Fitting an antibody to the helices of a VbhA family antitoxin

How does an antibody grip a helical surface where greasy and aromatic side chains lie among charged and polar ones? It has to cover the first kind without stripping water from the second and leaving them unpaired. That is the problem posed by this site on an antitoxin VbhA family protein from Janthinobacterium. All structures and binding effects here are computed, and none is measured.

The target sequence is: MPDIQPPATTDIVSLDAARQRRHYIDLANAHPAWLEIKASWALEGIELVDDNAVDAGRMIAGDITYAQLINELRIKHSRQTLSDSVAL

The starting antibody Fv is: VH: QVHLQQSGAELLRPGTSVKMSCKASGYTFTKYGMGWTKQRPGHGLEWIGDIFPVFDITNYNEKFKGKATLTADKSSSTAYMQFSSLTSEDSAIYYCARLPAFSLNPPGYDYWGQGTSVTVSS VL: DIILTQDELSNPVTSGESVSISCRSSKSLVLSEGYTLLNWFLQRPGQSPQLLIYLVSKRYSGVSDRFSGSGSGTDFTLEISRVKAEDVGVYYCQQSLDDYPTFGGGTKLEIK

The predicted pose of the binder on its target:
Amino acid sequence: MPDIQPPATTDIVSLDAARQRRHYIDLANAHPAWLEIKASWALEGIELVDDNAVDAGRMIAGDITYAQLINELRIKHSRQTLSDSVAL
Amino acid sequence: QVHLQQSGAELLRPGTSVKMSCKASGYTFTKYGMGWTKQRPGHGLEWIGDIFPVFDITNYNEKFKGKATLTADKSSSTAYMQFSSLTSEDSAIYYCARLPAFSLNPPGYDYWGQGTSVTVSS
Amino acid sequence: DIILTQDELSNPVTSGESVSISCRSSKSLVLSEGYTLLNWFLQRPGQSPQLLIYLVSKRYSGVSDRFSGSGSGTDFTLEISRVKAEDVGVYYCQQSLDDYPTFGGGTKLEIK
């Protein structure tokens, strides 16, 4: 069989990132407090999605602080609001 | 109505420890964090740390690591701060204040306790 | 650490006048569009601090419209119109941009 060239460095980083993303999502979804917070935000009309679960998982794992989680949610909300405005 | 009730004034000797409390009422305790600040007479406000009971997460000002210990009791809606190895520099008024958990427009520090006065005699 | 510098007021203020209180940050407090993380507090004599303004210019619930906040990434102003006796106290700015919130040194408002 011909040798398969190993994937480029970008592809290896992308695989590791995808595995780490899944890990954080799983940590968040296993945490009852995260599920309660998602429900609380849904009552305010804000749906927290997998990108938010990644950040919550990072905090649960101790990789970021609570303040960093809140700031990341704000940044993502700002980007979504601008994107919605432009895409009209 | 949101209220934060702090424990009473303390007069203490150097080298001892103190544990003060902040009892929350009028809101769902586990949806919010609690921050602690120090105010020395004639000085401004200095952040000590915060606790987020829903995740059992604490965050400390490096200056107070090893000095302050933040805990919370969800069943009594009470946050605690313990100081160890007291010195005269620990004489101050200590405040608790509510922090938002996941607010996009966060009025952080929106409710404050009345303060606990700590005096460490020399 | 992010250092917040507040100037002293030159003179006690006459009741009914307007006053401006400044706060300067050593670093931009802009997190993102719509999130510039500067707050204002009032501490009246013998009382705990109370929140007046958050996100530079948003008045907290129940705060008089005599209070207004403005500013850029590093330079901020609290304006108090028609100053009343109840406005006496120390005004603090506070940043919450990073994990390590800091307060300004305070600006004392006195009425003559």

HC and LC mark the antibody's heavy and light chains, and residues without a prefix belong to the target. Numbering runs sequentially along each chain, not by an antibody scheme. Each trial modifies the best design so far, called the incumbent.

What happens with HC F55→L, HC L104→F, LC S32→E and LC Y35→A? The result is a large predicted loss. Beforehand, HC F55 rests against H31, A33, I37, M59 and I60, and LC Y35 hydrogen-bonds to H77. The variant cannot be placed reliably, so removing those rings is only a plausible cause.

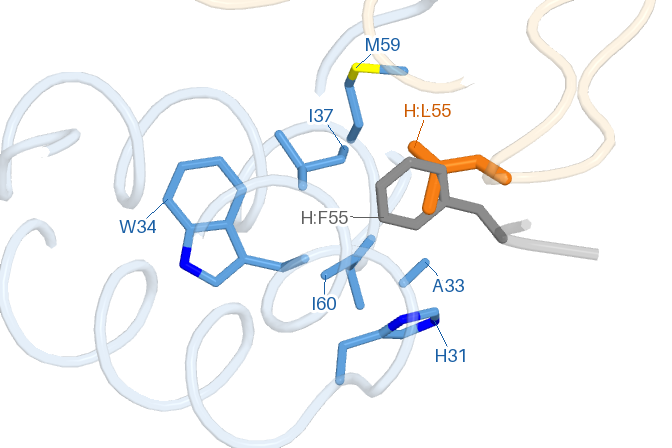
HC F55→L is shown near H31, I37, M59 and I60, with the old side chain gray, the new one orange and target residues blue. Each close-up shows one of several predicted models, with close polar atoms joined by dashes; the text goes by what most predictions agree on, which may be fewer bonds.

How do HC T30→I, HC L104→I, HC N105→D and HC P107→D fare? Computed binding goes up, and all four enter the incumbent. In a shifted pose, HC I30 in CDR-H1 lies against E36 and S40, where threonine only grazed E36. HC I104 keeps W41 and trades H77 for L48, while HC K74 gains a salt bridge to E36. Neither aspartate makes steady contact. Added nonpolar surface may help, but no substitution can take sole credit.

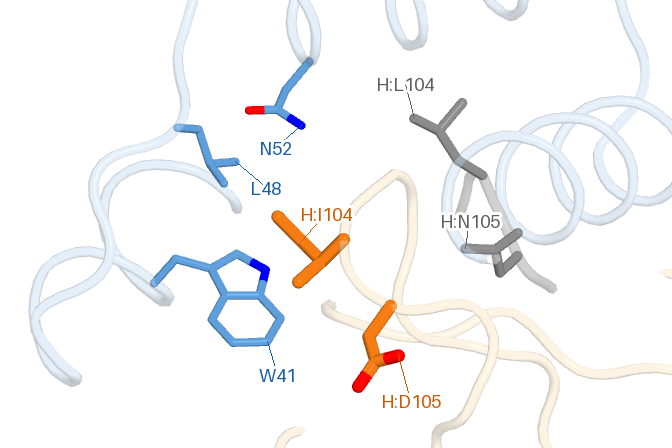
HC L104→I and HC N105→D appear with W41, L48 and N52, the old binder overlaid on the new pose.

What about HC S103→R with LC S96→D? The pair underperforms in silico and is dropped. HC S103 gives up hydrogen bonds to N52 and D55 as arginine settles against W41, and LC D96 exchanges hydrogen bonds to N71 for a salt bridge with R74. The pose shifts, and the new charges may not repay the lost bonds.

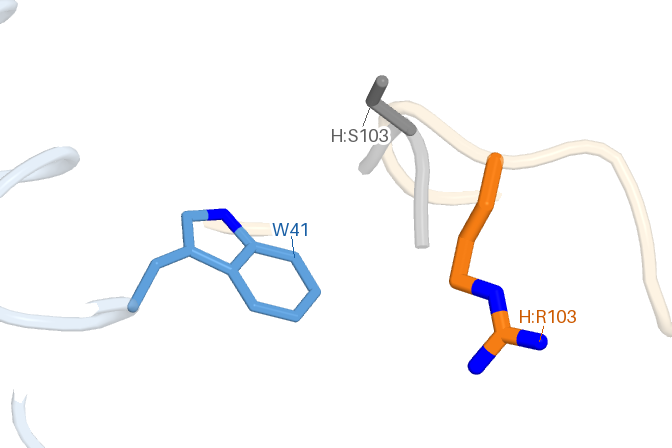
HC S103→R appears beside W41, the old binder overlaid on the new pose.

And if HC S103→R comes with HC A101→F? This is a predicted gain, and both are kept. In CDR-H3, HC A101 touched W41, whereas phenylalanine reaches I37, M59 and Y66 in a shifted pose. HC I104 gains a backbone hydrogen bond to R74. Arginine makes the same trade as before, so the ring filling a hydrophobic patch is the likelier contributor, though it is not tested alone.

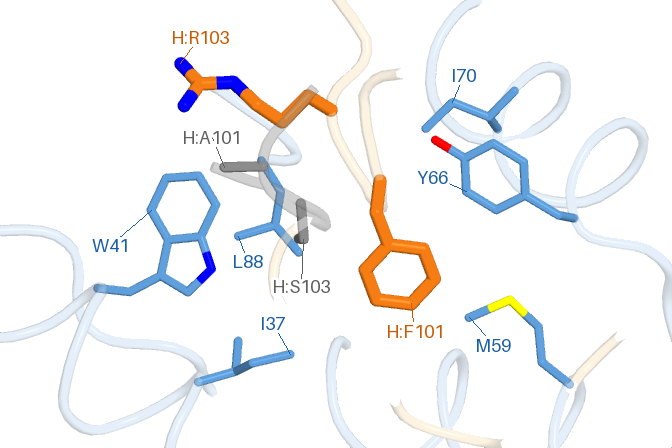
HC S103→R and HC A101→F appear with I37, W41, M59 and Y66, the old binder overlaid on the new pose.

What follows from HC F102→L, HC I104→L, LC E33→N and LC D98→F? Computed binding goes down, so the incumbent stays. HC L102 keeps W34 but loses the ring's contacts with M59 and L69, suggesting that leucine cannot span this hollow. HC L104 retains its neighbors without the backbone bond to R74, and LC N33 loses the one to S78.

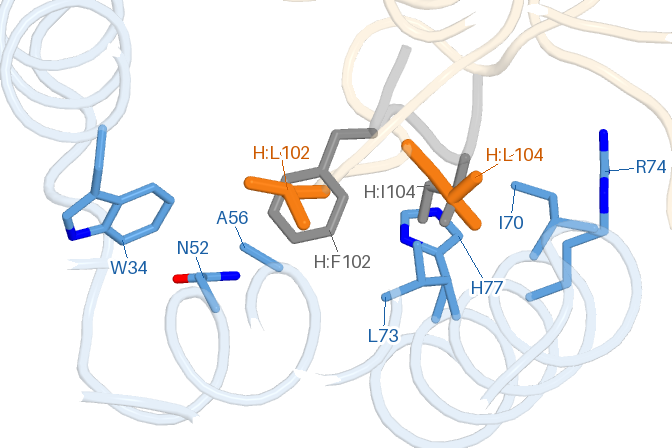
HC F102→L and HC I104→L are drawn with W34, N52, L73 and R74.

How does the complex respond to LC V30→L, LC E33→D and LC P101→Y? They are predicted to destabilize it greatly and are discarded. LC D33 swaps the backbone bond to S78 for contact with I75, LC Y101 brushes Y66, and LC L30 stays off the target. The pose shifts and CDR-H3 loses backbone bonds to Y66 and R74, so the damage may be indirect.

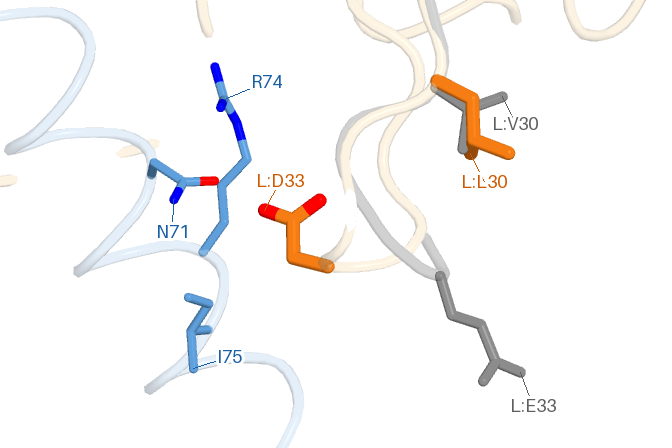
LC E33→D and LC V30→L appear with N71, R74 and I75, the old binder overlaid on the new pose.

Where do HC D107→Y, LC E33→Y, LC L37→W and LC D98→V lead? To a large predicted loss, leaving the incumbent in place. HC D107 by now forms a salt bridge with R74, which tyrosine cannot replace. LC W37 leans on R74 in a shifted pose, and covering that charge while removing its partner could be costly.

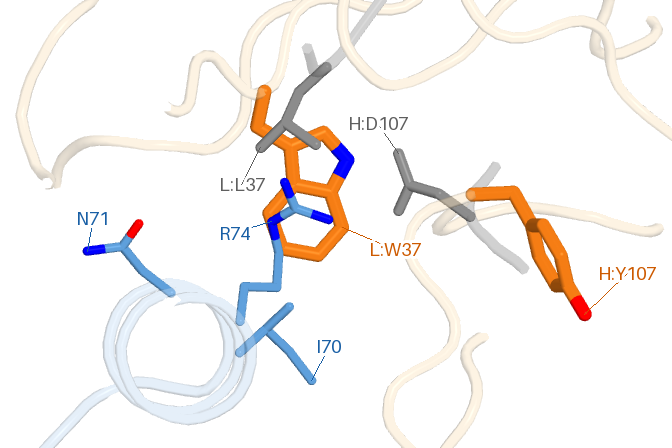
LC L37→W and HC D107→Y are shown with I70, N71 and R74.

What of HC F55→W, HC F101→V, LC Y35→D and LC D98→F? This set underperforms badly in silico and is set aside. Tryptophan keeps the neighbors of HC F55, but HC V101 no longer reaches I37 or M59. LC D35 loses the hydrogen bond to H77 while gaining a backbone bond to N71. An underfilled hydrophobic patch is one reasonable explanation.

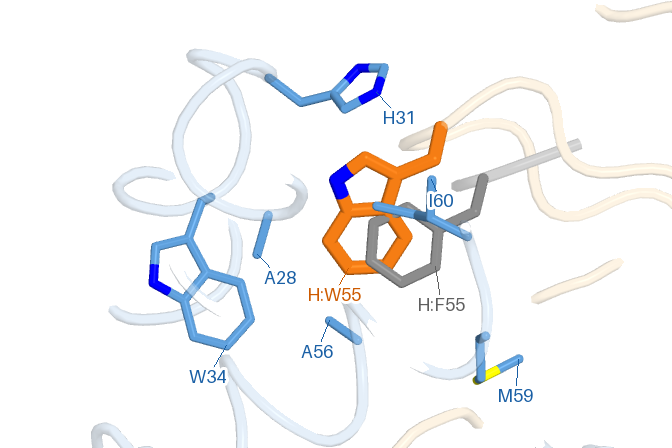
HC F55→W is drawn among H31, W34, A56 and I60.

What do HC I57→V and LC E33→D do? They are predicted to be harmless, but bring no clear gain and are not kept. Valine still meets M59, suggesting that this CDR-H2 position can spare a carbon. LC D33 loses the backbone bond to S78, which therefore seems dispensable here.

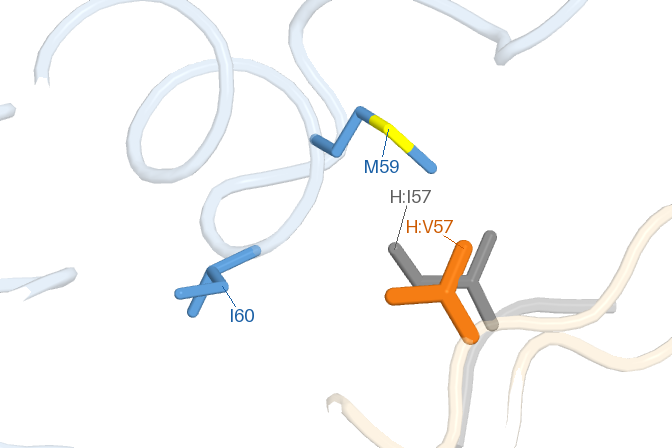
HC I57→V is shown beside M59 and I60.

What if LC E33→D is paired with LC S96→D? Computed binding goes down sharply, and the incumbent stands. LC D33 gains a salt bridge to R79, yet CDR-H3 loses its backbone bonds to Y66 and R74. Since the previous trial tolerates LC D33, suspicion falls on LC D96, which only skims R74 and may leave its charge poorly paired.

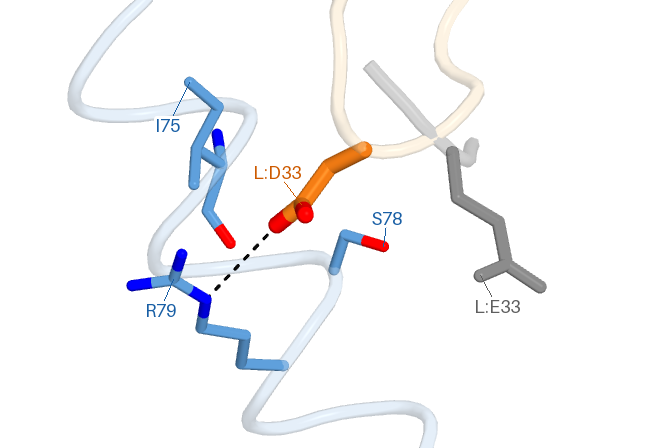
LC E33→D appears with I75, S78 and R79, the old binder overlaid on the new pose.

How about HC L99→K, LC V56→A and LC P101→Y? Together they are predicted to stabilize the complex, and all three are carried forward. None of these positions touches the target steadily before or after, so direct contacts do not explain the result. Elsewhere, HC F55 gains M59 and LC D98 hydrogen-bonds to N71, while HC R103 leaves W41.

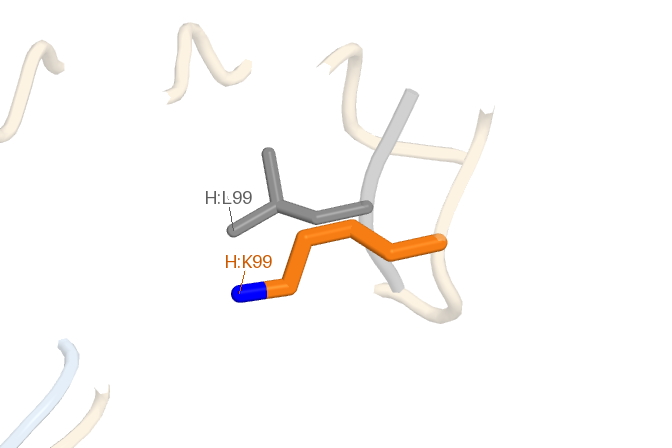
HC L99→K is shown with no target residue near enough to draw.

What comes of HC T28→S, HC I30→E and HC F101→P? They are predicted to be very harmful and are dropped. No dependable structure emerges, but the incumbent offers clues. HC I30 lies against A33, E36 and I37, where glutamate could be repelled by E36, and proline would remove the HC F101 ring while constraining the loop.

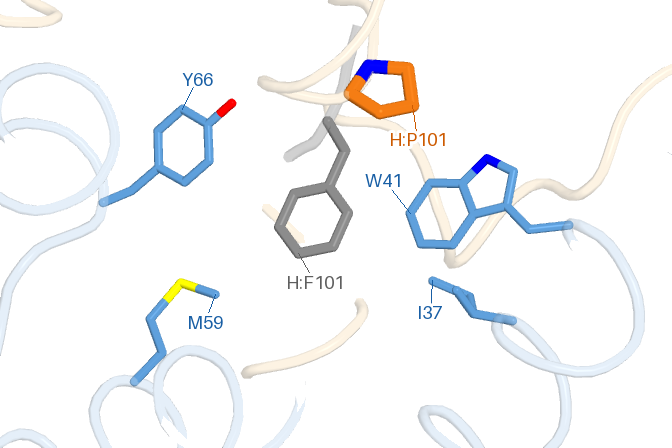
HC F101→P appears with I37, W41, M59 and Y66, the variant overlaid on the earlier pose.

How do HC I30→L, HC F52→W, HC F101→L and HC D107→Y compare with the incumbent? They underperform it by far in silico, and their binding geometry is uncertain. The R74 salt bridge loses its acid, tryptophan may crowd Y66 where HC F52 rested, and leucine may fill less of the patch under HC F101.

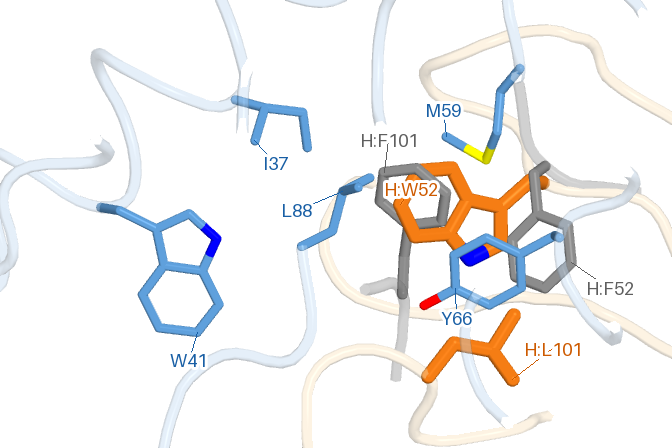
HC F101→L and HC F52→W are drawn with I37, W41, M59 and Y66.

What is the effect of HC F101→Y with LC S32→Y? It is a large predicted loss, and neither is kept. With no trustworthy model of the complex, two explanations remain open. The added hydroxyl may suit the surroundings of I37 and M59 poorly, or a bulky ring may not fit where LC S32 touches I75 and hydrogen-bonds to S78.

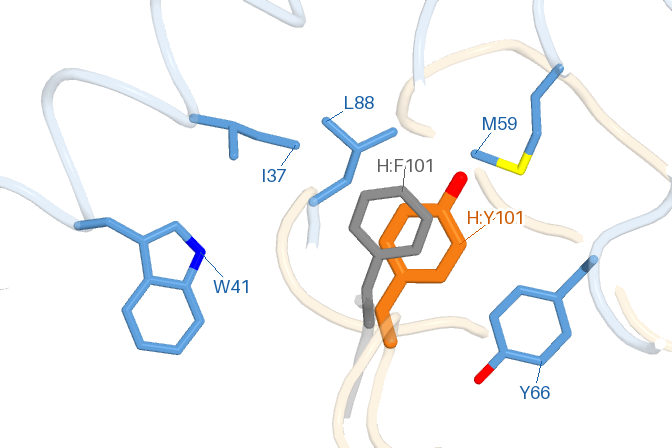
HC F101→Y is shown among I37, W41, M59 and Y66.

And HC I30→T with HC F101→A? Computed binding goes down steeply, so the incumbent remains. Both restore starting residues, and the variant finds no convincing placement. HC I30 and HC F101 each touch I37, and their hydrophobic bulk appears important, although this trial cannot divide the effect between them.

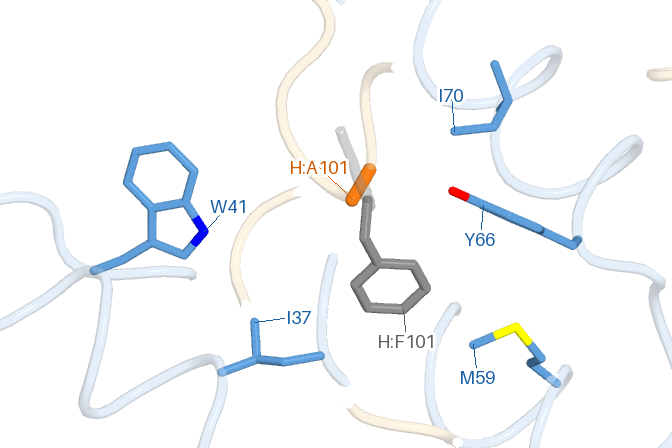
HC F101→A is drawn with I37, M59, Y66 and I70.

What results from HC I30→P, HC F55→L, HC F101→Y and HC I104→A? The combination is predicted to destabilize the complex severely and is discarded. Its new contacts cannot be read with confidence. All four positions press on the target in the incumbent, and alanine would probably give up much of the contact that HC I104 makes with L73, R74 and H77.

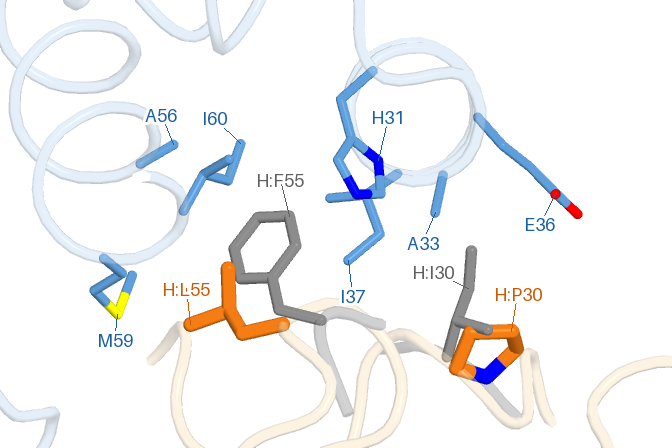
HC F55→L and HC I30→P appear with H31, A33, E36 and M59, the variant overlaid on the earlier pose.

How do HC V54→Y, HC I104→V, LC S32→R and LC Y35→S perform? They bring a predicted loss and are not adopted. HC Y54 only grazes H31 and A33, where valine nestled against A33 and I37. HC V104 keeps its neighbors but loses the backbone bond to R74. The hydrogen bonds of LC S32 to S78 and LC Y35 to H77 also go, and a new one from LC S35 to the R74 backbone apparently does not compensate.

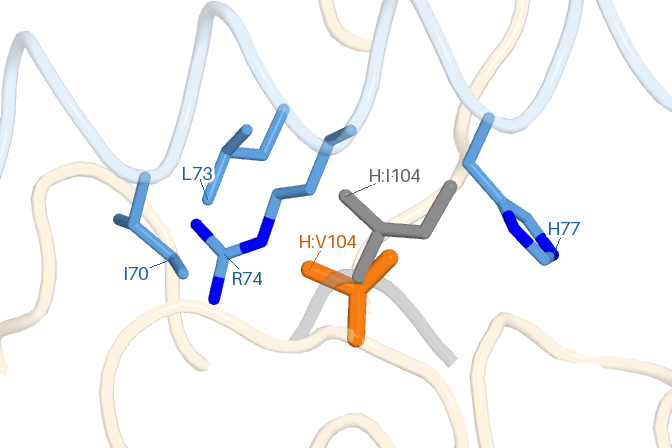
HC I104→V is shown with I70, L73, R74 and H77.

The best design overall far outperforms the start in silico. It carries HC T30→I, HC L99→K, HC A101→F, HC S103→R, HC L104→I, HC N105→D, HC P107→D, LC V56→A and LC P101→Y.

Its sequence is: VH: QVHLQQSGAELLRPGTSVKMSCKASGYTFIKYGMGWTKQRPGHGLEWIGDIFPVFDITNYNEKFKGKATLTADKSSSTAYMQFSSLTSEDSAIYYCARKPFFRIDPDGYDYWGQGTSVTVSS VL: DIILTQDELSNPVTSGESVSISCRSSKSLVLSEGYTLLNWFLQRPGQSPQLLIYLASKRYSGVSDRFSGSGSGTDFTLEISRVKAEDVGVYYCQQSLDDYYTFGGGTKLEIK

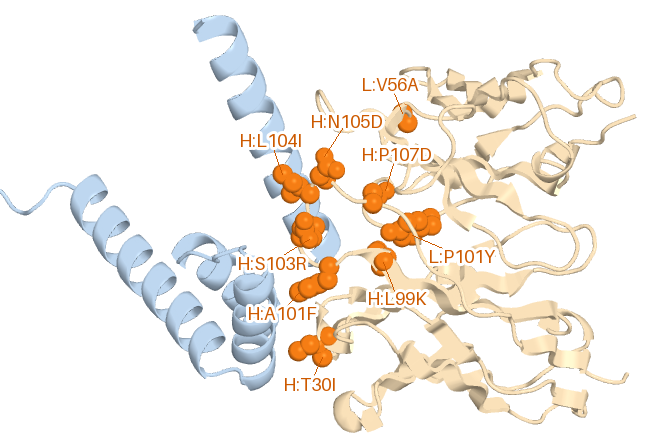
The whole final complex shows the target in pale blue, the binder in pale orange and side chains that differ from the start as orange spheres.

So what does this target want from a binder? The predictions favor an aromatic center, with HC F101 on I37, M59 and Y66, HC F102 reaching W34, W41 and L69, HC F55 covering H31, A56 and I60, and HC F52 beside Y66. Branched hydrophobic side chains flank it at HC I30, HC V54, HC I104 and HC I57, the last of which also accepts valine. Polar partners complete the rim: HC K31 for E44, HC D107 for R74, LC Y35 for H77, LC S32 for S78 and LC D98 for N71.

The predictions disfavor replacing HC F101, whether with something smaller or with tyrosine, as well as removing the acid that pairs with R74 or putting aspartate in place of LC S96. Variants that lose the CDR-H3 backbone bonds to Y66 and R74 together also fare poorly. Because substitutions always come in groups, each of these preferences remains an inference.